# Side-chain substitutions in a nanobody directed at a helix-turn-helix protein

The target was a helix-turn-helix domain-containing protein from a Chloroflexota bacterium.

Target sequence: MQRTARTDPPRMVTVGEASQILHVHPNTLRKWSDQGLIPSYRIGQRRDRRFAVEDLLAFLERGGNGMED

Starting nanobody, numbered sequentially along the chain: QVQLQESGGGLVQAGDSLRLSCAASGRTDDIVVMGWFRQAPGKEREFVAGILSDNGRTHYADFVKGRFTISRDNVKNTVYLQMNSLKPEDTAVYYCAALWIPEDRSPGTAVIYWGQGTQVTVSS

Backbone model:
Amino acid sequence: MQRTARTDPPRMVTVGEASQILHVHPNTLRKWSDQGLIPSYRIGQRRDRRFAVEDLLAFLERGGNGMED
Amino acid sequence: QVQLQESGGGLVQAGDSLRLSCAASGRTDDIVVMGWFRQAPGKEREFVAGILSDNGRTHYADFVKGRFTISRDNVKNTVYLQMNSLKPEDTAVYYCAALWIPEDRSPGTAVIYWGQGTQVTVSS
């Protein structure tokens, strides 16, 4: 419905890029994703892990580091 | 690339307000998010607020609790952080940040640009 010039899926980043945004080690981010604390997506036949920029911001909004555990 | 210049920091008393500005220059077309982080002495850098370039949606850290408002002037490529009801615990260096991602949907070239930071000191 609201598919205008903005068009399509949200901007996606790799684990490395997301870890820079969140200021955490990539392994910590992988752990958080595996625990369901932040959404991630598998893309392509290699099932590369990706994160949506808005989901990273929402995670930071919730205080991020308090979700470490 | 992208250069970020913050301004507006200073020394204020608890309860006061400040407005921070961050002007972006250079290759600004692919900036996806601009925002603010802060770092108090001996603490890790923490997210304060962000604004998406494409739709203007805002995100705030929980500790903001409605006291700060991020806004953007798209013509000037400048973001502002209006900080109201300041508390001593808000004392920190505030850094502007810009997340730059090429539009081609092939991530792996994202870059985070940081400003030099501006000191905010809130005395009781």

All structures and changes in binding described here were predicted by computation, not measured.

## CDR3 and CDR1

The first trial made the substitution Ser106Arg in the binder's CDR3, where the serine had no stable contact with the target. Against the starting design, it was predicted to leave binding essentially unchanged. The arginine found no lasting partner either, and was not kept.

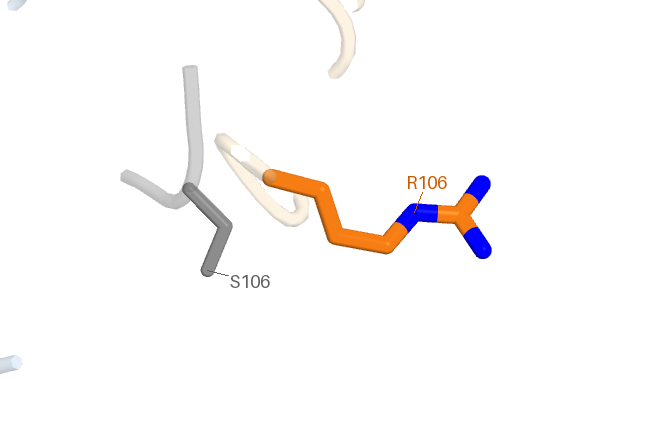
Ser106Arg, with the old side chain gray and the new one orange; target residues, blue in these close-ups, are too distant to appear here. Throughout, dashed lines are the polar contacts of just the one model drawn; the text counts only contacts that most of the models share.

Ile101Leu/Asp104Gly/Ile112Leu altered CDR3 more widely. Ile101 had grazed target Arg11, Val13 and Val53, Asp104 had no steady partner, and Ile112 lay against target Gln20 and Ile21. The combination was expected to reduce affinity sharply and was discarded. No reliable binding arrangement emerged, so the loss could not be traced to one substitution.

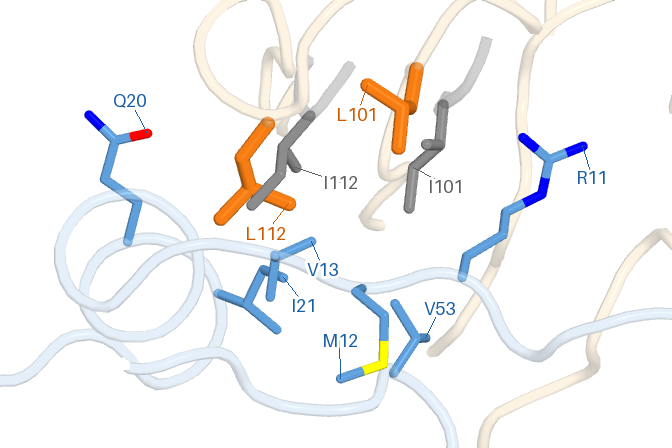
Ile101Leu and Ile112Leu with target Arg11, Met12, Val13, Gln20, Ile21 and Val53.

Val33Tyr replaced a CDR1 valine that rested on target Leu57. In the prediction it seemed to hurt binding severely, and the valine stayed. The complex could not be modelled with confidence; possibly the aromatic ring was too large for the space beside that helix.

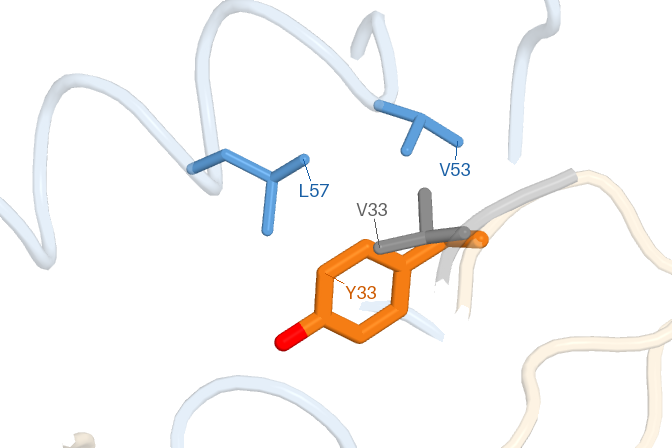
Val33Tyr with target Val53 and Leu57.

Glu103Arg/Thr109Ser/Ile112Leu returned to CDR3. Glu103 had brushed target Arg11, the backbone of Thr109 hydrogen-bonded to target Glu17, and Ile112 touched target Gln20 and Ile21. The set was predicted to give a better binder and became the running best. Ser109 preserved the backbone bond, Leu112 packed against target Ile21, and Arg103 brought a like charge near target Arg11. These contacts did not explain the gain.

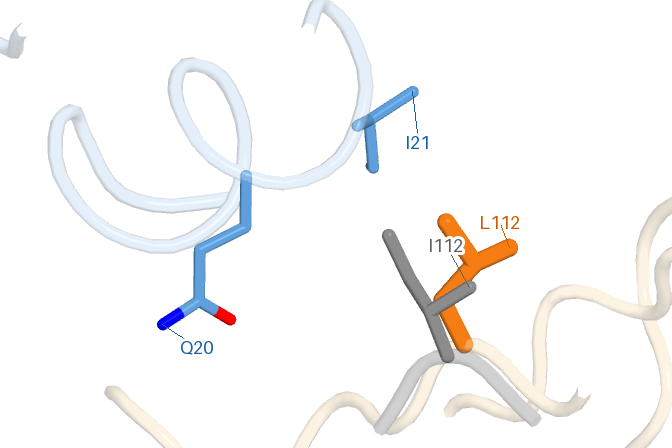
Ile112Leu with target Gln20 and Ile21.

In Arg105Phe/Gly108Met/Leu112Met, the outgoing arginine had lightly touched target Met12, the glycine backbone bonded to target Glu17, and the leucine met target Ile21. Incorporating these substitutions lowered the predicted affinity, and they were dropped. Met112 still reached target Ile21, but Phe105 had no steady contact and Met108 only skimmed target Glu17. The lost backbone bond was a plausible cause, since glycine permits loop conformations that other residues resist.

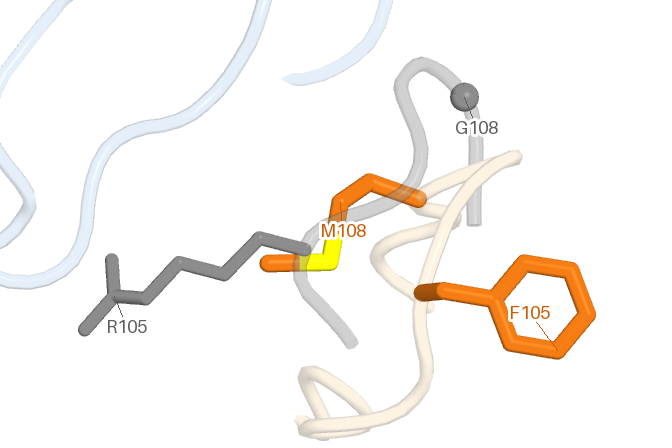
Arg105Phe and Gly108Met, with the old binder superimposed on the new pose and no target residue near enough to draw.

## CDR2 and CDR3 along the target's helices

Leu52Trp enlarged a CDR2 residue that packed against target Glu54 and Leu57. It appeared very harmful to modelled binding and was not adopted. No dependable pose was found, which suggested that the bulky indole was hard to accommodate in this particular binder sequence.

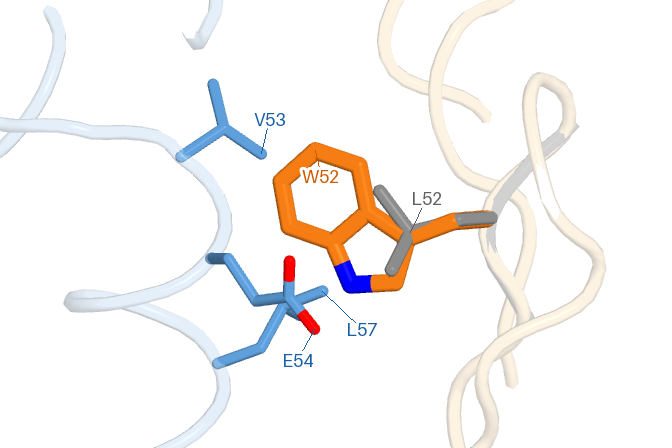
Leu52Trp superimposed on the earlier design's pose, with target Val53, Glu54 and Leu57.

Arg105Tyr exchanged the CDR3 arginine that made only glancing contact with target Met12. Against the running best, it was predicted to improve the binder and was carried forward. The tyrosine packed against target Glu17 and hydrogen-bonded both to that residue and to the backbone of target Thr14. A rigid ring bearing a hydroxyl probably suited this site by combining packing with polar bonding, which the earlier phenylalanine side chain could not do.

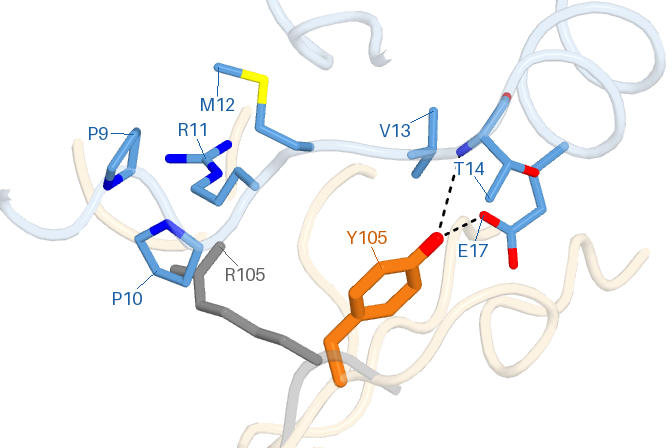
Arg105Tyr with the target's Pro9 to Thr14 stretch and Glu17.

Leu112Lys put a charge where the binder's leucine had lain against target Ile21. This was computed to reduce affinity greatly, and the leucine was retained. The variant had no trustworthy pose, perhaps because an ammonium group is costly to place beside a hydrophobic side chain.

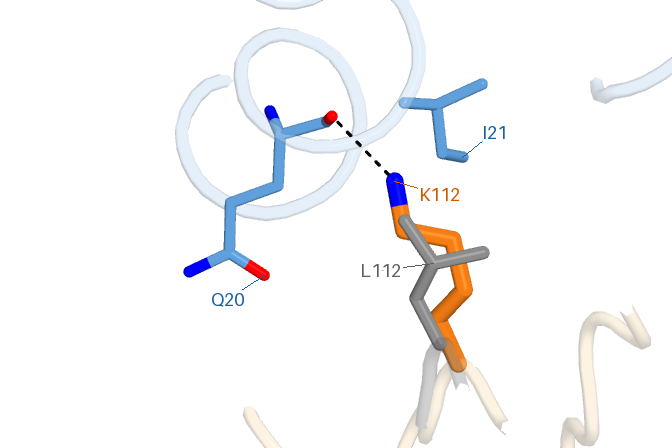
Leu112Lys with target Gln20 and Ile21.

Asp54Tyr/His59Ser/Leu99Phe spanned CDR2 and CDR3. The binder's Asp54 had no stable contact, but His59 hydrogen-bonded to target Glu54 and Glu61 and packed against target Leu57 and Glu61, while Leu99 sat on target Ile21 and Val53. Predicted binding suffered badly, and the set was rejected. With no credible complex to inspect, a serine too short to replace the histidine and a phenylalanine crowding the hydrophobic patch both remained possible explanations.

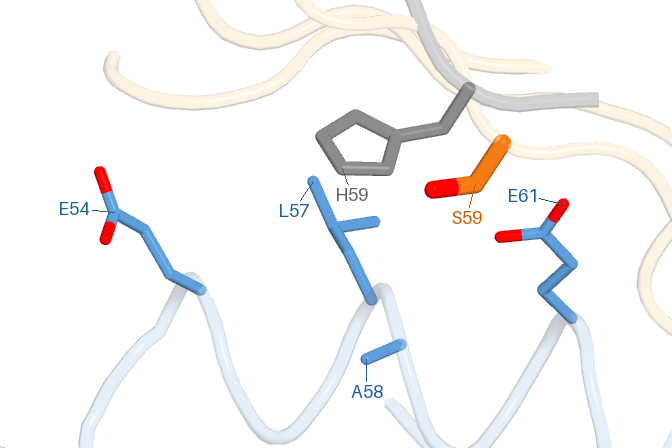
His59Ser with target Glu54, Leu57, Ala58 and Glu61.

## The loops around target Arg11 and Glu17

Val32Thr/Ser106Arg/Val111Lys changed a CDR1 valine that just reached target Arg11, along with CDR3 residues lacking steady contacts. The variant was predicted to be a better binder and became the running best. Thr32 packed against target Arg11, Arg106 brushed target Glu17, and Lys111 had no regular partner. Threonine, valine-sized but polar, may have suited the arginine better, although its contribution was not isolated.

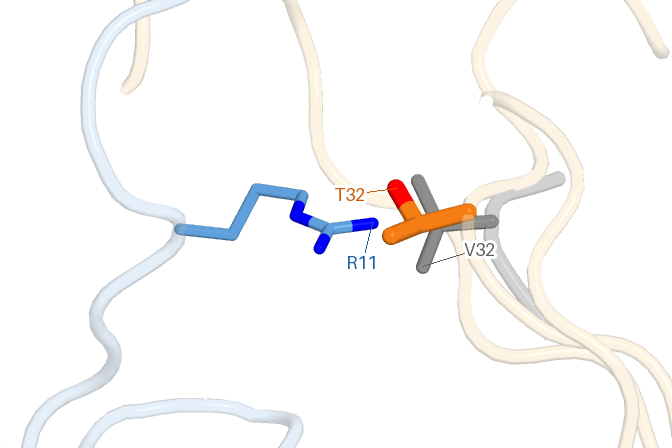
Val32Thr with target Arg11.

In Val33Ala/Ile101Leu/Tyr105Arg, the binder's valine had rested on target Leu57, the isoleucine had grazed target Val13 and Val53, and the tyrosine had bonded to target Thr14 and Glu17. Incorporating them cut the predicted affinity steeply, and none was kept. Leu101 packed against target Arg11 and Val13, while Arg105 formed a salt bridge with target Glu17 and bonded to the backbone of target Met12. However, Ala33 only skimmed target Val53, binder Arg103 came near the like charge of target Arg11, and binder Asp62 lost its backbone bond to target Glu61. The new contacts apparently could not offset these costs and the removal of the tyrosine.

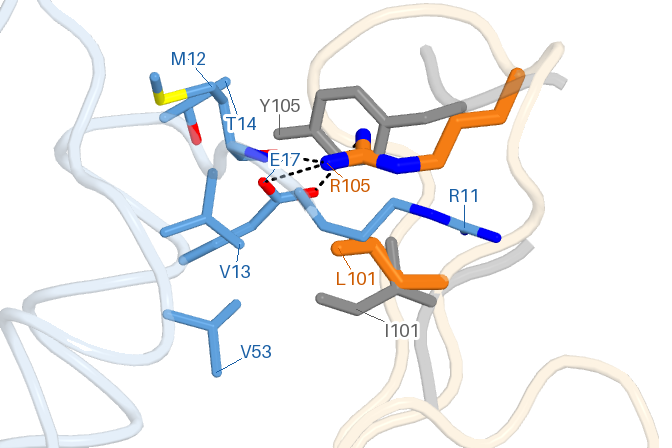
Tyr105Arg and Ile101Leu with target Arg11 to Thr14, Glu17 and Val53.

## CDR2 and CDR3 around target Val53

Leu52Trp/Trp100Leu/Asp104Arg replaced the binder's leucine on target Glu54 and Leu57, together with CDR3 residues that had no steady contacts. The combination seemed to matter little for predicted binding and was set aside. This time Trp52 settled against target Val53, Glu54 and Leu57, while Leu100 and Arg104 stayed unengaged. Binder Ile101 also gained packing on target Arg11, and Tyr105 on target Val13. Removing the tryptophan at 100 may have made room for one at 52, though the background had also changed since Leu52Trp was tried alone.

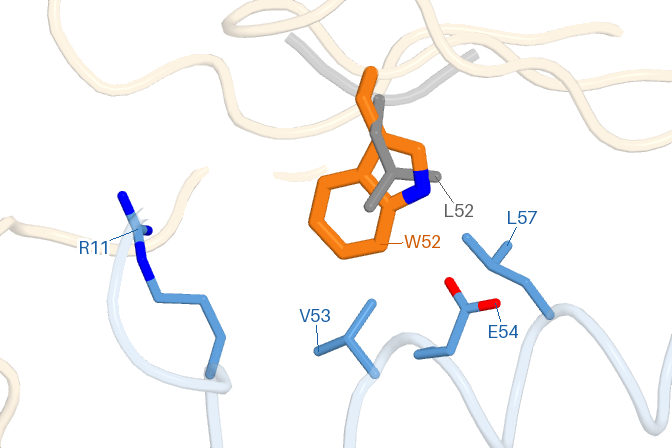
Leu52Trp with target Arg11, Val53, Glu54 and Leu57.

Leu99Val/Arg103Lys/Leu112Ile was a conservative CDR3 set. Leu99 had covered target Ile21 and Val53, Arg103 had no steady partner, and Leu112 by now only grazed target Gln20 and Ile21. Against the running best, it was predicted to leave a poorer binder and was not retained. Ile112 packed against both of those neighbours and Lys103 remained free, but Val99 reached only target Ile21. The shorter side chain probably failed to span the patch.

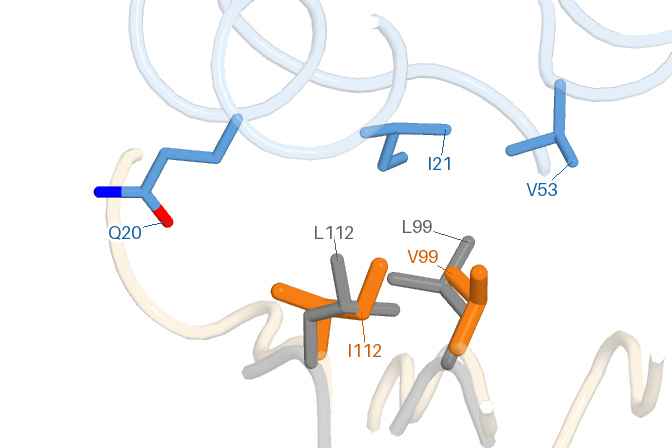
Leu99Val and Leu112Ile with target Gln20, Ile21 and Val53.

Leu52Trp/Ser53Trp/Trp100Leu again replaced the binder's leucine on target Glu54 and Leu57; neither Ser53 nor Trp100 had a stable contact. The set was expected to raise affinity and became the running best. Trp52 covered target Val53, Glu54 and Leu57, and binder Tyr105 gained target Val13, although framework Phe47 lost target Leu57. Neither Trp53 nor Leu100 engaged the target steadily. Because Trp52 had packed similarly in the neutral trial, the contacts did not explain the gain, which could have reflected adding Trp53 or keeping Asp104.

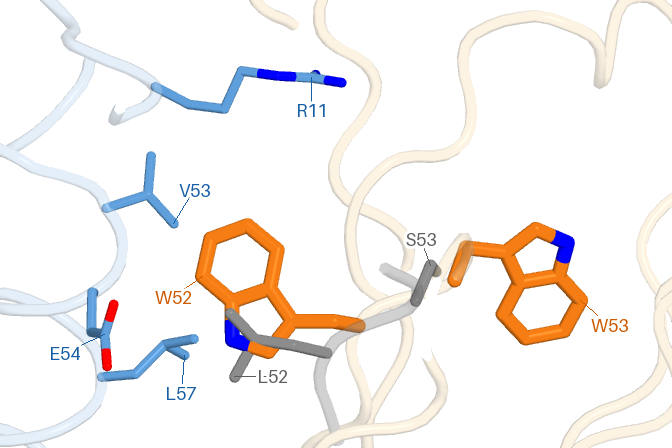
Leu52Trp and Ser53Trp with target Arg11, Val53, Glu54 and Leu57.

## CDR3 between target Arg11 and Ile21

Leu99Ile/Ile101Leu/Gly108Ile altered the binder's leucine on target Ile21 and Val53, the isoleucine lightly touching target Arg11, Val13 and Val53, and the glycine whose backbone bonded to target Glu17. It seemed to hurt predicted binding greatly and was discarded. No convincing pose was obtained. A branched side chain at 108 might have distorted the loop, but every position in this set had also been changed in earlier unfavourable combinations.

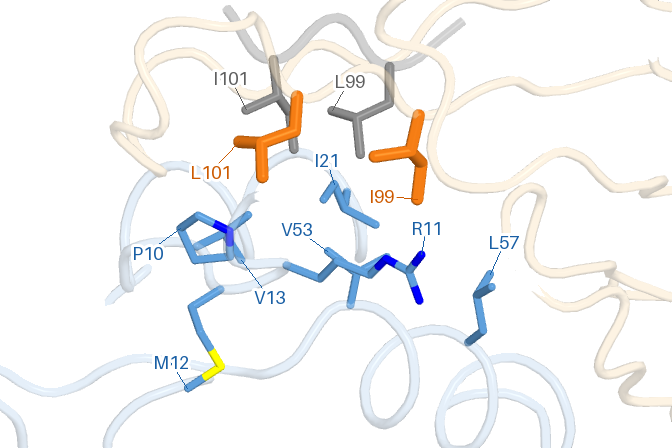
Leu99Ile and Ile101Leu with target Pro10 to Val13, Ile21, Val53 and Leu57.

Tyr105Arg, on its own, removed the binder's tyrosine that packed against target Val13 and Glu17 and bonded to target Thr14 and Glu17. Against the running best, it was predicted to leave a much poorer binder, so the tyrosine stayed. The arginine bonded to the backbone of target Pro9 and lay against the like-charged target Arg11, while binder Leu112 regained packing on target Ile21. Loss of the tyrosine's contacts, compounded by charge repulsion, was the likely cause.

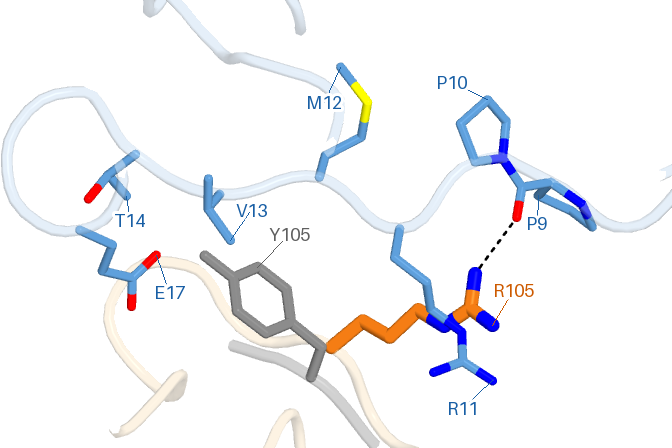
Tyr105Arg with target Pro9 to Thr14 and Glu17.

## What the target wants from a binder

The best design overall carried Val32Thr/Leu52Trp/Ser53Trp/Trp100Leu/Glu103Arg/Arg105Tyr/Ser106Arg/Thr109Ser/Val111Lys/Ile112Leu. It was predicted to bind far better than the starting nanobody, through a confidently modelled interface.

Its sequence: QVQLQESGGGLVQAGDSLRLSCAASGRTDDITVMGWFRQAPGKEREFVAGIWWDNGRTHYADFVKGRFTISRDNVKNTVYLQMNSLKPEDTAVYYCAALLIPRDYRPGSAKLYWGQGTQVTVSS

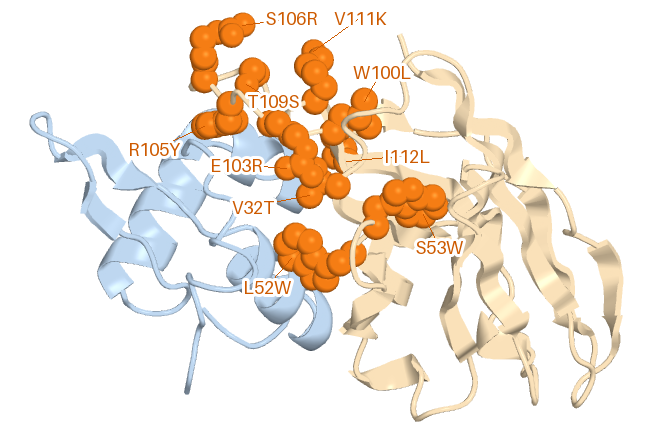
The final complex, with the target pale blue, the binder pale orange and side chains that differ from the start as orange spheres.

The predictions favoured a CDR3 anchored on target Glu17, through the backbone of binder Gly108, Ser109 and Ala110 and through a tyrosine at 105 that also reached target Val13 and Thr14. That tyrosine had the clearest support, having been tested alone in both directions.

On the target's hydrophobic surface, they favoured closely fitted nonpolar side chains: binder Leu99 on target Ile21 and Val53, Val33 on target Leu57, and framework Phe37 and Phe47 on target Leu60. Tryptophan at 52 fitted over target Val53, Glu54 and Leu57, but only in designs that also carried Leu100.

Polar partners completed the modelled interface. Binder Thr32 and Asp54 met target Arg11 with a hydrogen bond and a salt bridge respectively, binder Arg57 paired with target Glu54, and binder His59 and the Asp62 backbone bonded to target Glu61.

The predictions argued against tyrosine at binder position 33, lysine at 112, arginine at 105, and Leu52Trp unaccompanied. Less directly, since these were tried only in combinations, they disfavoured replacing the binder's His59, Leu99, Ile101 or Gly108.